# Side-chain edits in a minibinder against a Streptomyces DUF4188 domain-containing protein

Target, the DUF4188 domain-containing protein from Streptomyces: MARIEQGRVNVDTGHGFVLFLVGMRINYLWKVHKWWPAFTAMPKLLVELGEDPELGLLGSRMSRRGRTITVVQYWRSAEHIEDFSKSREHRHRSYWKWFNRAVGSDGDVGIWHELYHVRPGSYEARYINMPEFGLGAAFGAEPGRRAEPE

Starting minibinder: NEEAREILVMIIVEMMKGMSPEERKKFFRALIKFLKKSDDPDEKDLLKKILKTLAYYMNKNGVFGFDVDEFLEALQ

Folding the sequences together gives this model.
């Protein structure tokens, strides 16, 4: 289990950011060839993004409910997302365009995303007796950086 | 890389736990078929890891053989 930080912790990001939610639903698990390309690509891209903070991903977490997989992503800006998509050279395209091609139109795999621009101060994040989590973990991802307590 | 592979395996295992016995059998067979068609060594290795983990969770002496390691070795 992760270490619990006792007491109340508030987050001050200092600037705006982007909350980017990306997900897929595997409607038929036995149709492996339909969902395998999308399924395997996302965690690899997230690891690559996490290894280079200059690319703009501040933090992410994956969650699953049933056959739906959701990746919650905190980005420095929407421009960083777009630049990453444009900078991929071999067979890569934007996340969304690639997903659309991979899943097709037959209903075997669902995909979705939601992107929110968050202005400075237009959020509230408080943690009580939690490990580093969510927005707090994203803004404390660099060495020596942590969510600031109140 | 290995962290990404572990995430993928865990997701598959958790989805399998929600399946009926018939769905699990169908899913297991589909993974084997996909493994046999794969030409990518990394993909084959990941699929073998998934199949091994699923077989252990199913804890079966049934249609899919009884020695998981021997079974997966035969699929090479």
């Amino acid at each position: 289990m992760a270490r619990i930080e006792q007491g109340r912790v508030n987050v001050d990001t200092g600037h705006g950011f982007v909350l980017f939610l990306v997900g897929m639903r595997i409607n038929y698990l036995w149709k492996v060839h339909k969902w395998w390309p999308a399924f395997t690509a996302m965690p690899k891209l997230l690891v690559e993004l996490g290894e280079d903070p200059e690319l703009g991903l501040l933090g992410s977490r994956m969650s699953r409910r049933g056959r739906t997989i959701t990746v919650v992503q905190y980005w420095r800006s929407a421009e960083h997302i777009e630049d990453f998509s444009k900078s991929r050279e071999h067979r890569h395209r934007s996340y969304w365009k690639w997903f659309n091609r991979a899943v097709g139109s037959d209903g075997d795999v669902g995909i979705w995303h939601e992107l929110y621009h968050v202005r400075p101060g237009s959020y509230e994040a408080r943690y009580i007796n939690m490990p580093e989590f969510g927005l707090g973990a994203a803004f404390g991802a660099e060495p020596g950086r942590r969510a600031e307590p109140e | 890389n290995e962290e990404a592979r572990e995430i993928l395996v865990m997701i598959i295992v958790e989805m399998m736990k929600g399946m009926s016995p018939e769905e699990r059998k169908k899913f297991f067979r589909a993974l084997i078929k996909f493994l046999k068609k794969s030409d990518d060594p990394d993909e084959k290795d990941l699929l073998k890891k998934i199949l091994k983990t699923l077989a252990y969770y199913m804890n079966k002496n049934g249609v899919f053989g009884f020695d998981v390691d021997e079974f997966l070795e035969a699929l090479q």

All structures here were generated by a model, and all effects on binding were predicted from them rather than measured.

## Step 1: p.Ala30Gly

Ala30, in the binder's second helix, rested against target Trp30. Replacing it with glycine left computed binding about level, and the starting design remained the parent sequence. Gly30 only grazed target Trp30 and Val32, which suggested that the alanine methyl group had contributed little.

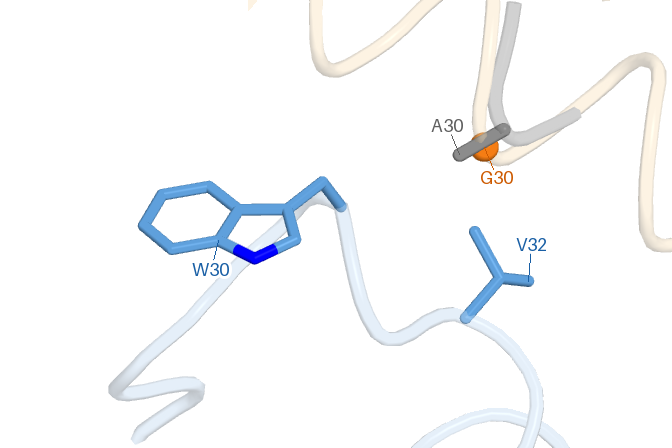
The p.Ala30Gly edit beside target Trp30 and Val32, with the old side chain in gray, the new one in orange and target residues in blue. The close-ups each come from a single predicted structure, whose polar contacts are dashed; the description keeps to bonds found in a majority of the models.

## Step 2: p.Leu8Gln

In the binder's first helix, Leu8 lay against target Phe39, Thr40 and Pro43. With glutamine there, the modelled interface improved, and the variant became the parent sequence. Gln8 kept the packing against Phe39 and Pro43 and formed a hydrogen bond to the Phe39 backbone. Glutamine may have suited this spot because its methylene groups can cover nonpolar surface while its neutral amide reaches a polar partner.

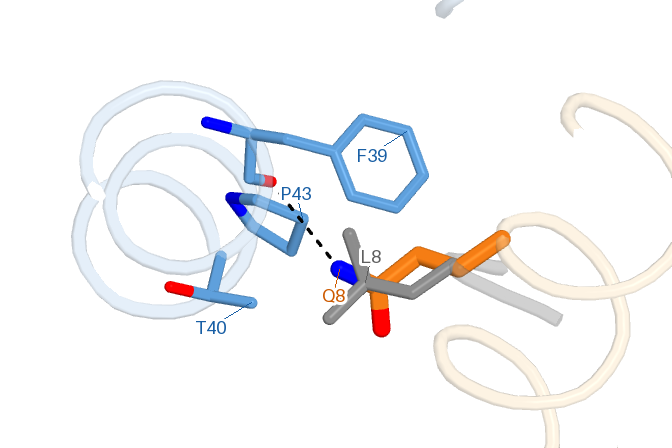
The p.Leu8Gln edit with target Phe39, Thr40 and Pro43.

## Step 3: p.Met19Phe

Met19, in the loop after the binder's first helix, touched target Leu29 and Trp30. The phenylalanine variant scored below the parent sequence and was dropped. Phe19 retained Leu29 but exchanged Trp30 for target Arg67. Binder Glu23 also lost Trp30, and binder Glu14 lost target Arg64. The rigid ring probably fitted this edge less easily than flexible methionine.

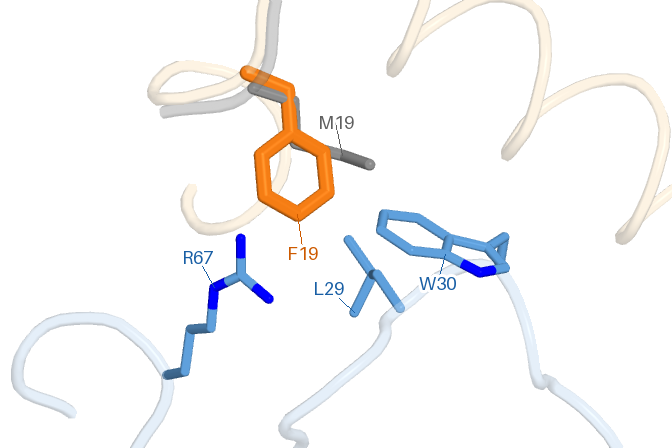
The p.Met19Phe edit with target Leu29, Trp30 and Arg67.

## Step 4: p.Phe34Ser

Phe34 projected from the binder's second helix onto Val32, His33 and Trp36 of a target helix. Serine made the design far less likely to bind, by the model, and was not kept. The variant could not be placed reliably on the target, so no new contacts could be read. Removing the ring had presumably taken away a major hydrophobic anchor.

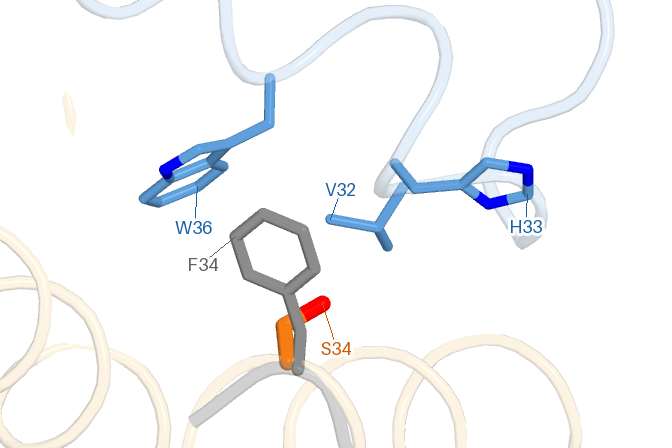
The p.Phe34Ser edit with target Val32, His33 and Trp36.

## Step 5: p.Ile11Leu

Ile11, in the binder's first helix, met target Met62, Arg64 and Ile69, all on strands. Its isomer leucine scored about the same, so the parent sequence stood. Leu11 kept Arg64 and touched target Phe39 in place of Met62 and Ile69. The site apparently accepted either branching pattern in a hydrophobic side chain of this size.

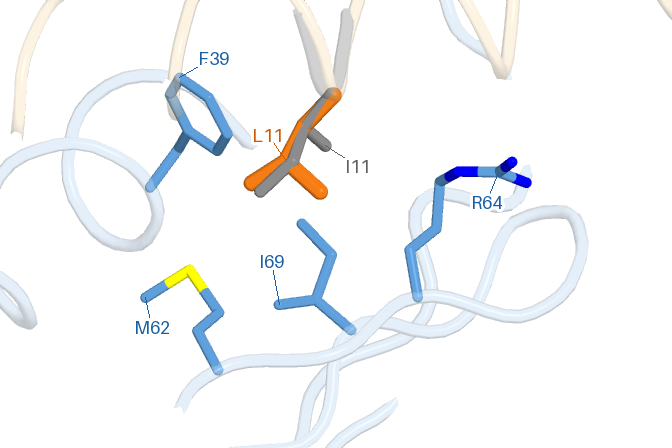
The p.Ile11Leu edit among target Phe39, Met62, Arg64 and Ile69.

## Step 6: p.Gln8Glu/p.Glu14Gly/p.Phe34Ile/p.Leu46Asn

Binder Gln8 had its backbone hydrogen bond and packing at target Phe39 and also touched Pro43, while Glu14 lay against target Arg64. Binder Phe34 covered target Val32, His33 and Trp36, and Leu46, in the third helix, shared Trp36. Computed binding went down sharply, and the set was discarded.

Glu8 still packed but lacked the hydrogen bond, and Gly14 bonded to Arg64 through its own backbone. Ile34 no longer reached His33, and Asn46 made no lasting contact. Thinner hydrophobic cover around Trp36 was a plausible cause, although no single edit could be blamed.

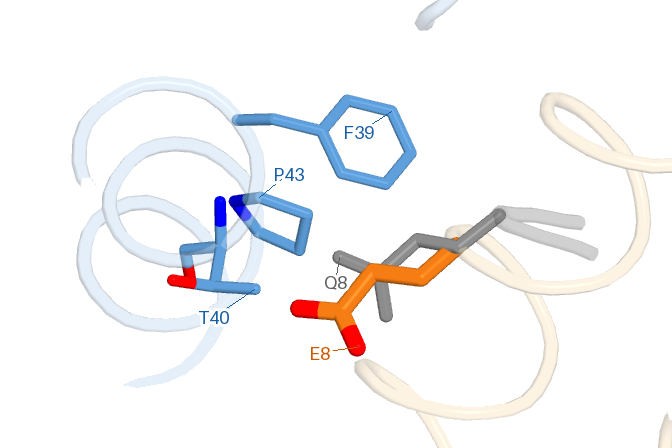
The p.Gln8Glu edit with target Phe39, Thr40 and Pro43.

## Step 7: p.Phe34Thr

The binder's Phe34, spanning target Val32, His33 and Trp36, was changed to threonine. This variant was predicted to bind much more weakly and was set aside. Thr34 touched Val32 and Trp36 but not His33. Together with the serine and isoleucine variants, it suggested that reaching these residues was not enough, and that the broad aromatic surface of phenylalanine mattered.

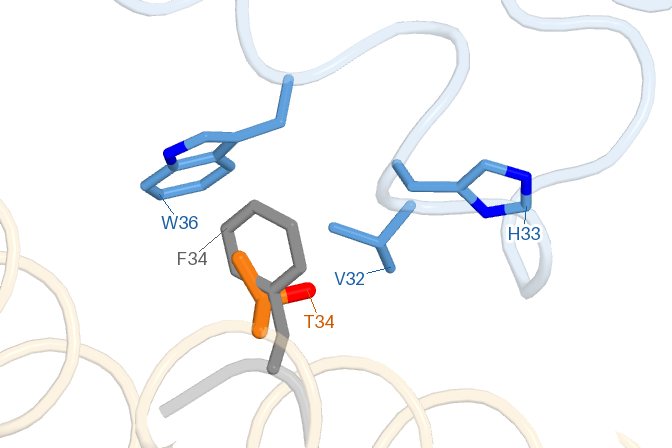
The p.Phe34Thr edit with target Val32, His33 and Trp36.

## Step 8: p.Phe27Ala

Phe27, earlier in the same binder helix, pressed against target Leu29, Val32 and Trp35. When it was cut back to alanine, computed binding went up, and this variant became the parent sequence. Ala27 touched target Leu29 and Trp30, while binder Leu31 gained a contact with Trp35. The ring may have crowded this part of the interface, with its removal letting a neighbor settle onto the tryptophan.

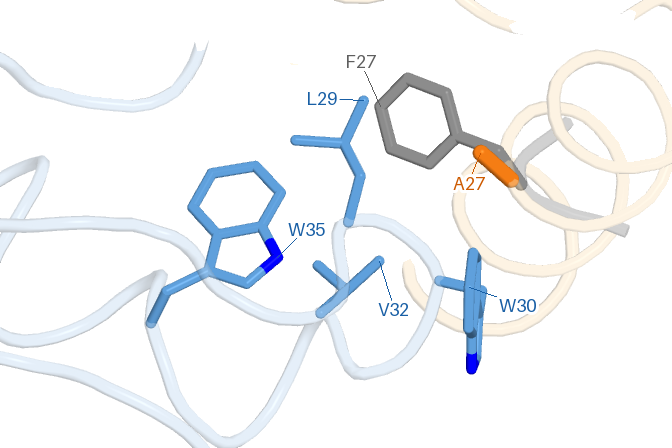
The p.Phe27Ala edit with target Leu29, Trp30, Val32 and Trp35.

## Step 9: p.Gln8Ile/p.Glu14Ala/p.Met15His/p.Glu43Asn

In the current parent sequence, Gln8 packed against target Phe39 and Pro43 without showing its earlier hydrogen bond, and Glu14 just brushed target Arg64. Binder Met15 nestled among target Ile26, Leu29, Arg64, Arg67 and Ile69, and binder Glu43 both touched and hydrogen-bonded to target Trp36. The modelled interface deteriorated greatly, and none of the edits was retained.

Ile8 moved from Phe39 to Thr40, Ala14 touched Arg64, and Asn43 preserved the bond to Trp36. His15 bonded to the Ile26 backbone but lost Arg64 and Ile69. A polar ring may have filled methionine's niche poorly, though its effect was not isolated.

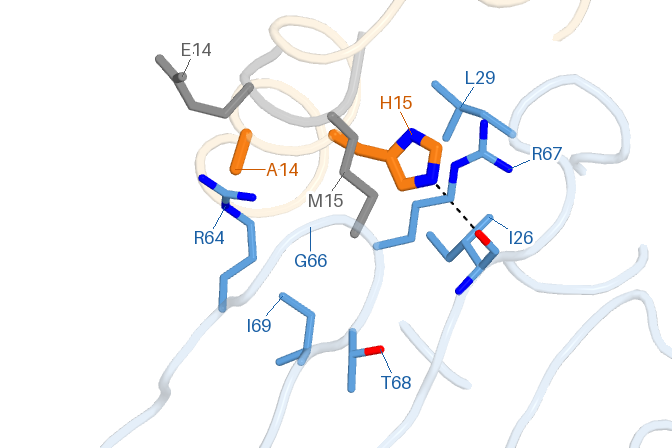
The p.Met15His and p.Glu14Ala edits near target Ile26, Leu29, Arg64, Arg67 and Ile69.

## Step 10: p.Gln8Asp

Binder Gln8, lying on target Phe39 and Pro43, was replaced by aspartate. The design was less likely to bind, by the model, and the parent sequence was retained. Asp8 scarcely reached Phe39, and binder Ile11 lost target Met62. Aspartate was probably too short to cover the patch, and its charge ill suited to nonpolar surroundings.

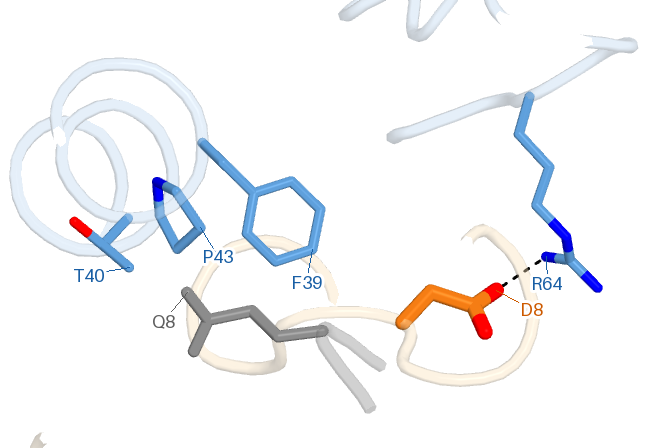
The p.Gln8Asp edit near target Phe39, Thr40, Pro43 and Arg64.

## Step 11: p.Ile7Leu

Ile7, in the binder's first helix, made only glancing contact with target Met62. Leucine produced no appreciable change in computed binding and was not adopted. Leu7 sat more fully against Met62, but this peripheral contact seemed to add little.

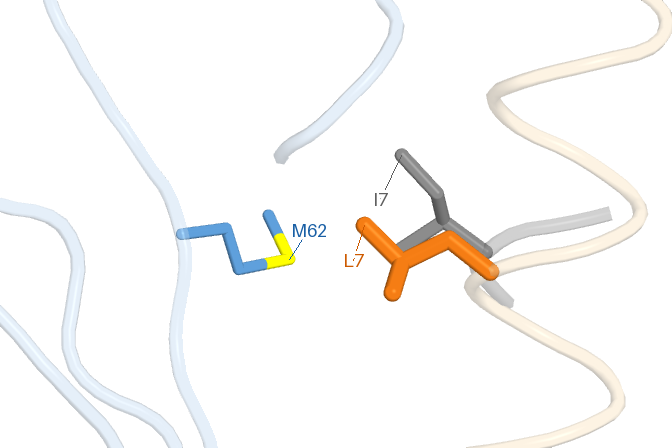
The p.Ile7Leu edit beside target Met62.

## Step 12: p.Ile12Val/p.Lys26Arg/p.Ala27Leu/p.Leu46Ile

Binder Ile12 contacted target Trp35 and Phe39, and binder Lys26 lay along target Trp30. The binder's Ala27 touched target Leu29 and Trp30, and its Leu46 met target Trp36. The combination scored below the parent sequence and went no further.

Each new residue kept its predecessor's partners, but binder Ile11 lost target Met62 and binder Leu31 lost target Trp35. That last contact had appeared when position 27 shrank, so renewed bulk there may have contributed, as may the smaller valine at position 12.

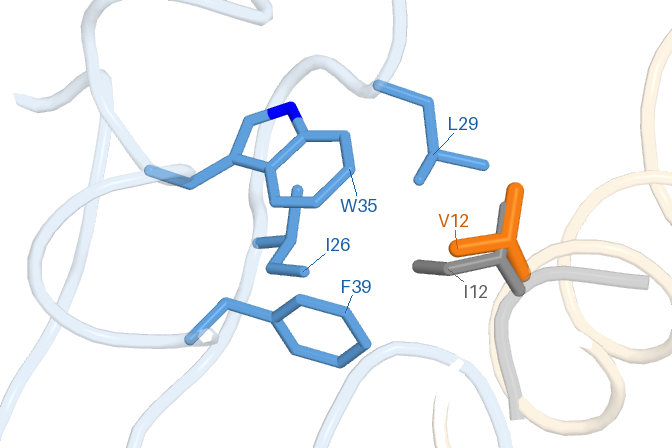
The p.Ile12Val edit near target Ile26, Leu29, Trp35 and Phe39.

## Step 13: p.Gln8Arg/p.Met15Ile/p.Leu31Lys/p.Leu46Phe

Binder Gln8 sat on target Phe39 and Pro43, and Met15 filled the niche around target Ile26, Leu29 and Ile69. Binder Leu31 touched target Val32 and Trp35, and binder Leu46 touched target Trp36. Predicted binding fell steeply, leaving the parent sequence in place. The model found no dependable arrangement for the complex. Arginine and lysine had both brought charge to largely nonpolar sites, a possible cause that could not be separated from the changes in shape.

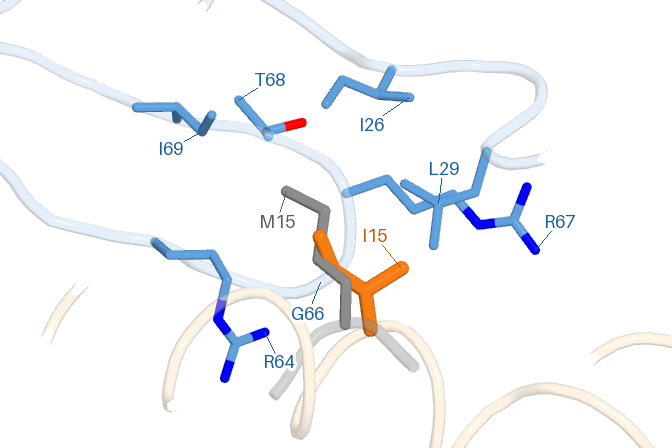
The p.Met15Ile edit, with the variant laid onto the earlier design's pose, near target Ile26, Leu29, Arg64, Arg67 and Ile69.

## Step 14: p.Gln8Met/p.Leu35Phe/p.Asp42Ala/p.Val68Tyr

Of these binder residues, only Gln8 had steady partners, target Phe39 and Pro43. Leu35, Asp42 and Val68 lay in the second, third and fourth helices. The modelled interface neither improved nor deteriorated appreciably, and the edits were not carried forward. Met8 covered target Phe39, Thr40 and Pro43, while the other new residues stayed out of contact. Methionine, being unbranched and neutral like glutamine, may have been a workable substitute.

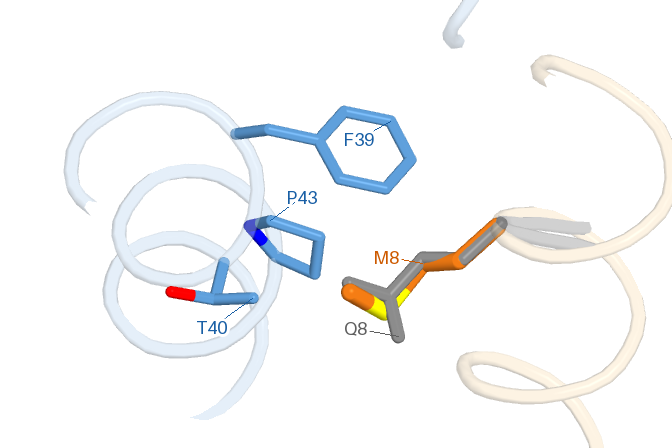
The p.Gln8Met edit with target Phe39, Thr40 and Pro43.

## Step 15: p.Leu72Phe

Leu72, in the binder's fourth helix, had no regular contact with the target. Phenylalanine left computed binding essentially unchanged, and the parent sequence stayed. Phe72 likewise made no contact, which probably explained the indifference.

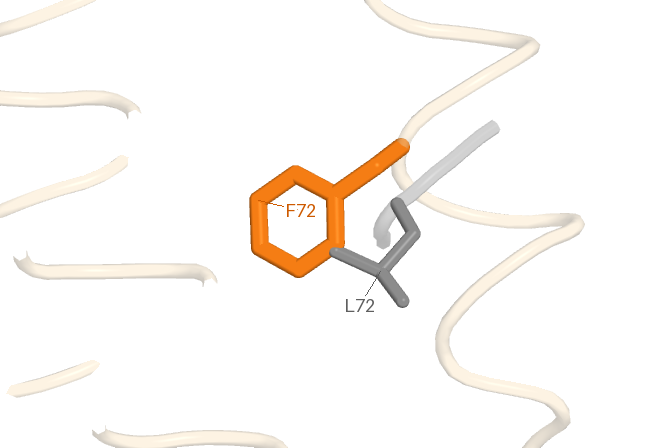
The p.Leu72Phe edit, with no target residue close enough to be drawn.

## Step 16: p.Gln8Arg/p.Ala30Ser/p.Leu31Met/p.Glu43Ile

On the binder, Gln8 touched target Phe39 and Pro43, Ala30 touched target Trp30, and Leu31 touched target Val32 and Trp35. Binder Glu43 was hydrogen-bonded to target Trp36. The variant scored far below the parent sequence and was rejected.

Arg8 kept glutamine's partners, and Ser30 added a hydrogen bond to the Trp30 backbone. Met31 lost Val32, and Ile43 touched Trp36 but had no side-chain group able to bond to it. Either loss, or the new charge at position 8, could have contributed.

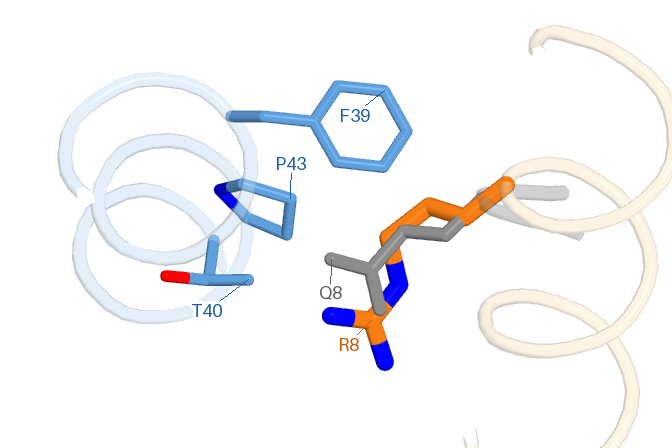
The p.Gln8Arg edit with target Phe39, Thr40 and Pro43.

## Step 17: p.Gln8Arg

Arginine alone now replaced binder Gln8 over target Phe39 and Pro43. Computed binding went down a long way, and glutamine was kept. Arg8 retained both partners and reached target Met62, while binder Ile11 lost Phe39 and Met62. The long, charged side chain seemed to have intruded on its neighbor's hydrophobic packing. This edit could thus have sufficed for the losses in steps 13 and 16, leaving the other edits there unresolved.

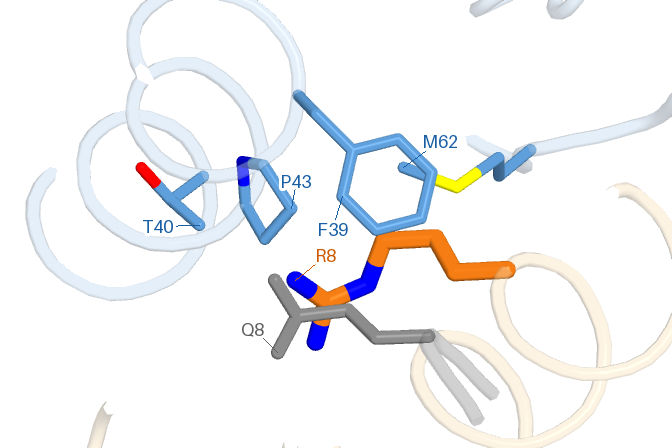
The p.Gln8Arg edit with target Phe39, Thr40, Pro43 and Met62.

## Step 18: p.Ala4Met/p.Met19Leu/p.Glu43Asp/p.Tyr56Asn

Ala4, early in the binder's first helix, skimmed target Pro43, and binder Met19 touched target Leu29 and Trp30. In the third helix, Glu43 bonded to target Trp36, whereas Tyr56 had no steady partner. The variant was predicted to bind more tightly and became the parent sequence.

Met4 extended across target Pro43 and Met62, and Leu19 kept only Leu29. Asp43 maintained both the packing and the hydrogen bond at Trp36, and Asn56 stayed clear of the target. The added hydrophobic cover from Met4 was a plausible source of the gain, but no variant tested it alone.

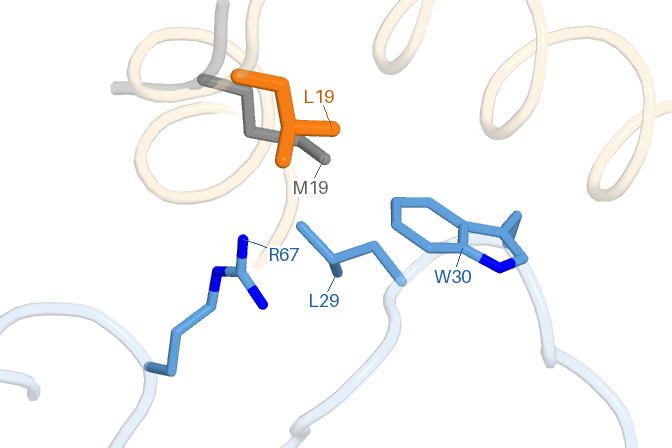
The p.Met19Leu edit with target Leu29, Trp30 and Arg67.

## Step 19: p.Ile12Lys

Ile12, in the binder's first helix, lay against the aromatic rings of target Trp35 and Phe39. With lysine in its place, the design was much less likely to bind, by the model, and the edit was dropped. The binder adopted a different pose, in which Lys12 had no stable target contact. The cost of burying a charge on this hydrophobic patch probably disfavored the original arrangement.

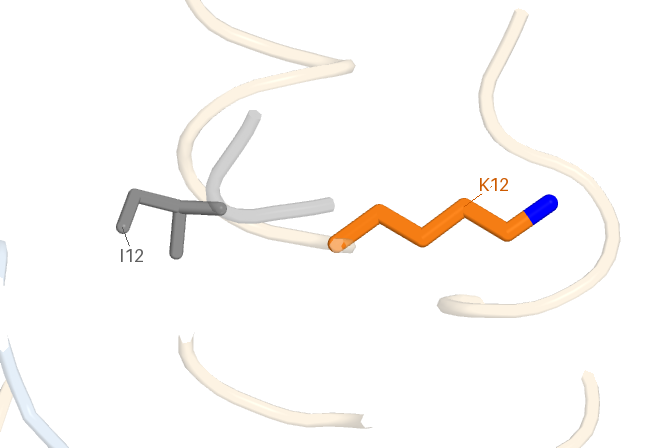
The p.Ile12Lys edit, with the old binder laid onto the new pose and no target residue close enough to be drawn.

## The final design

The best design came from step 18 and carried p.Ala4Met/p.Leu8Gln/p.Met19Leu/p.Phe27Ala/p.Glu43Asp/p.Tyr56Asn. It scored far above the starting design, and its interface was modelled with confidence, again including the hydrogen bond from Gln8 to the backbone of target Phe39.

Final sequence: NEEMREIQVMIIVEMMKGLSPEERKKAFRALIKFLKKSDDPDDKDLLKKILKTLANYMNKNGVFGFDVDEFLEALQ

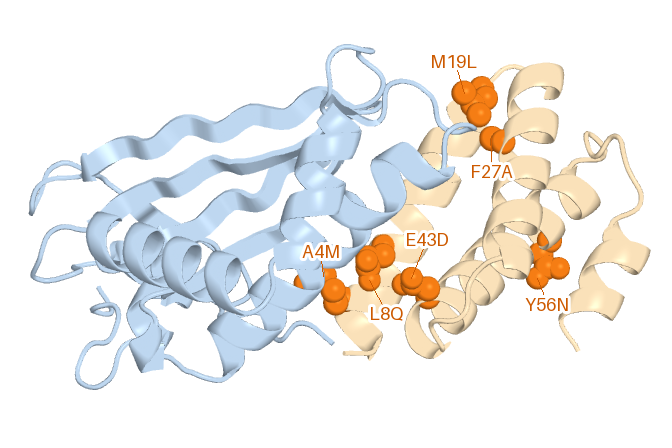
The whole final complex, with the target in pale blue, the binder in pale orange and side chains that differ from the start as orange spheres.

## What the predictions favored against this target

The predictions favored close hydrophobic cover of the target's aromatic residues. The clearest requirements were phenylalanine at binder position 34, over target Val32, His33 and Trp36, and a nonpolar residue such as isoleucine at position 12, against target Trp35 and Phe39. Binder Leu46, Leu47 and Ile50 also surrounded Trp36, with a hydrogen-bond acceptor at position 43. Binder Met15, among target Ile26, Leu29 and Ile69, and Leu31, on target Val32 and Trp35, were changed only in combinations, so the case for keeping them was less direct.

At binder position 8, the model preferred neutral glutamine, which could both pack against target Phe39 and bond to its backbone. Small alanine was favored over phenylalanine at position 27, isoleucine or leucine served at positions 7 and 11, and methionine at position 4 was a promising but untested single edit.

The predictions argued against small polar residues at binder position 34, charge at positions 8 and 12, and phenylalanine at positions 19 and 27. Added bulk and extra contacts did not reliably raise computed binding, and a side chain seemed most useful when it fitted its own patch without displacing its neighbors.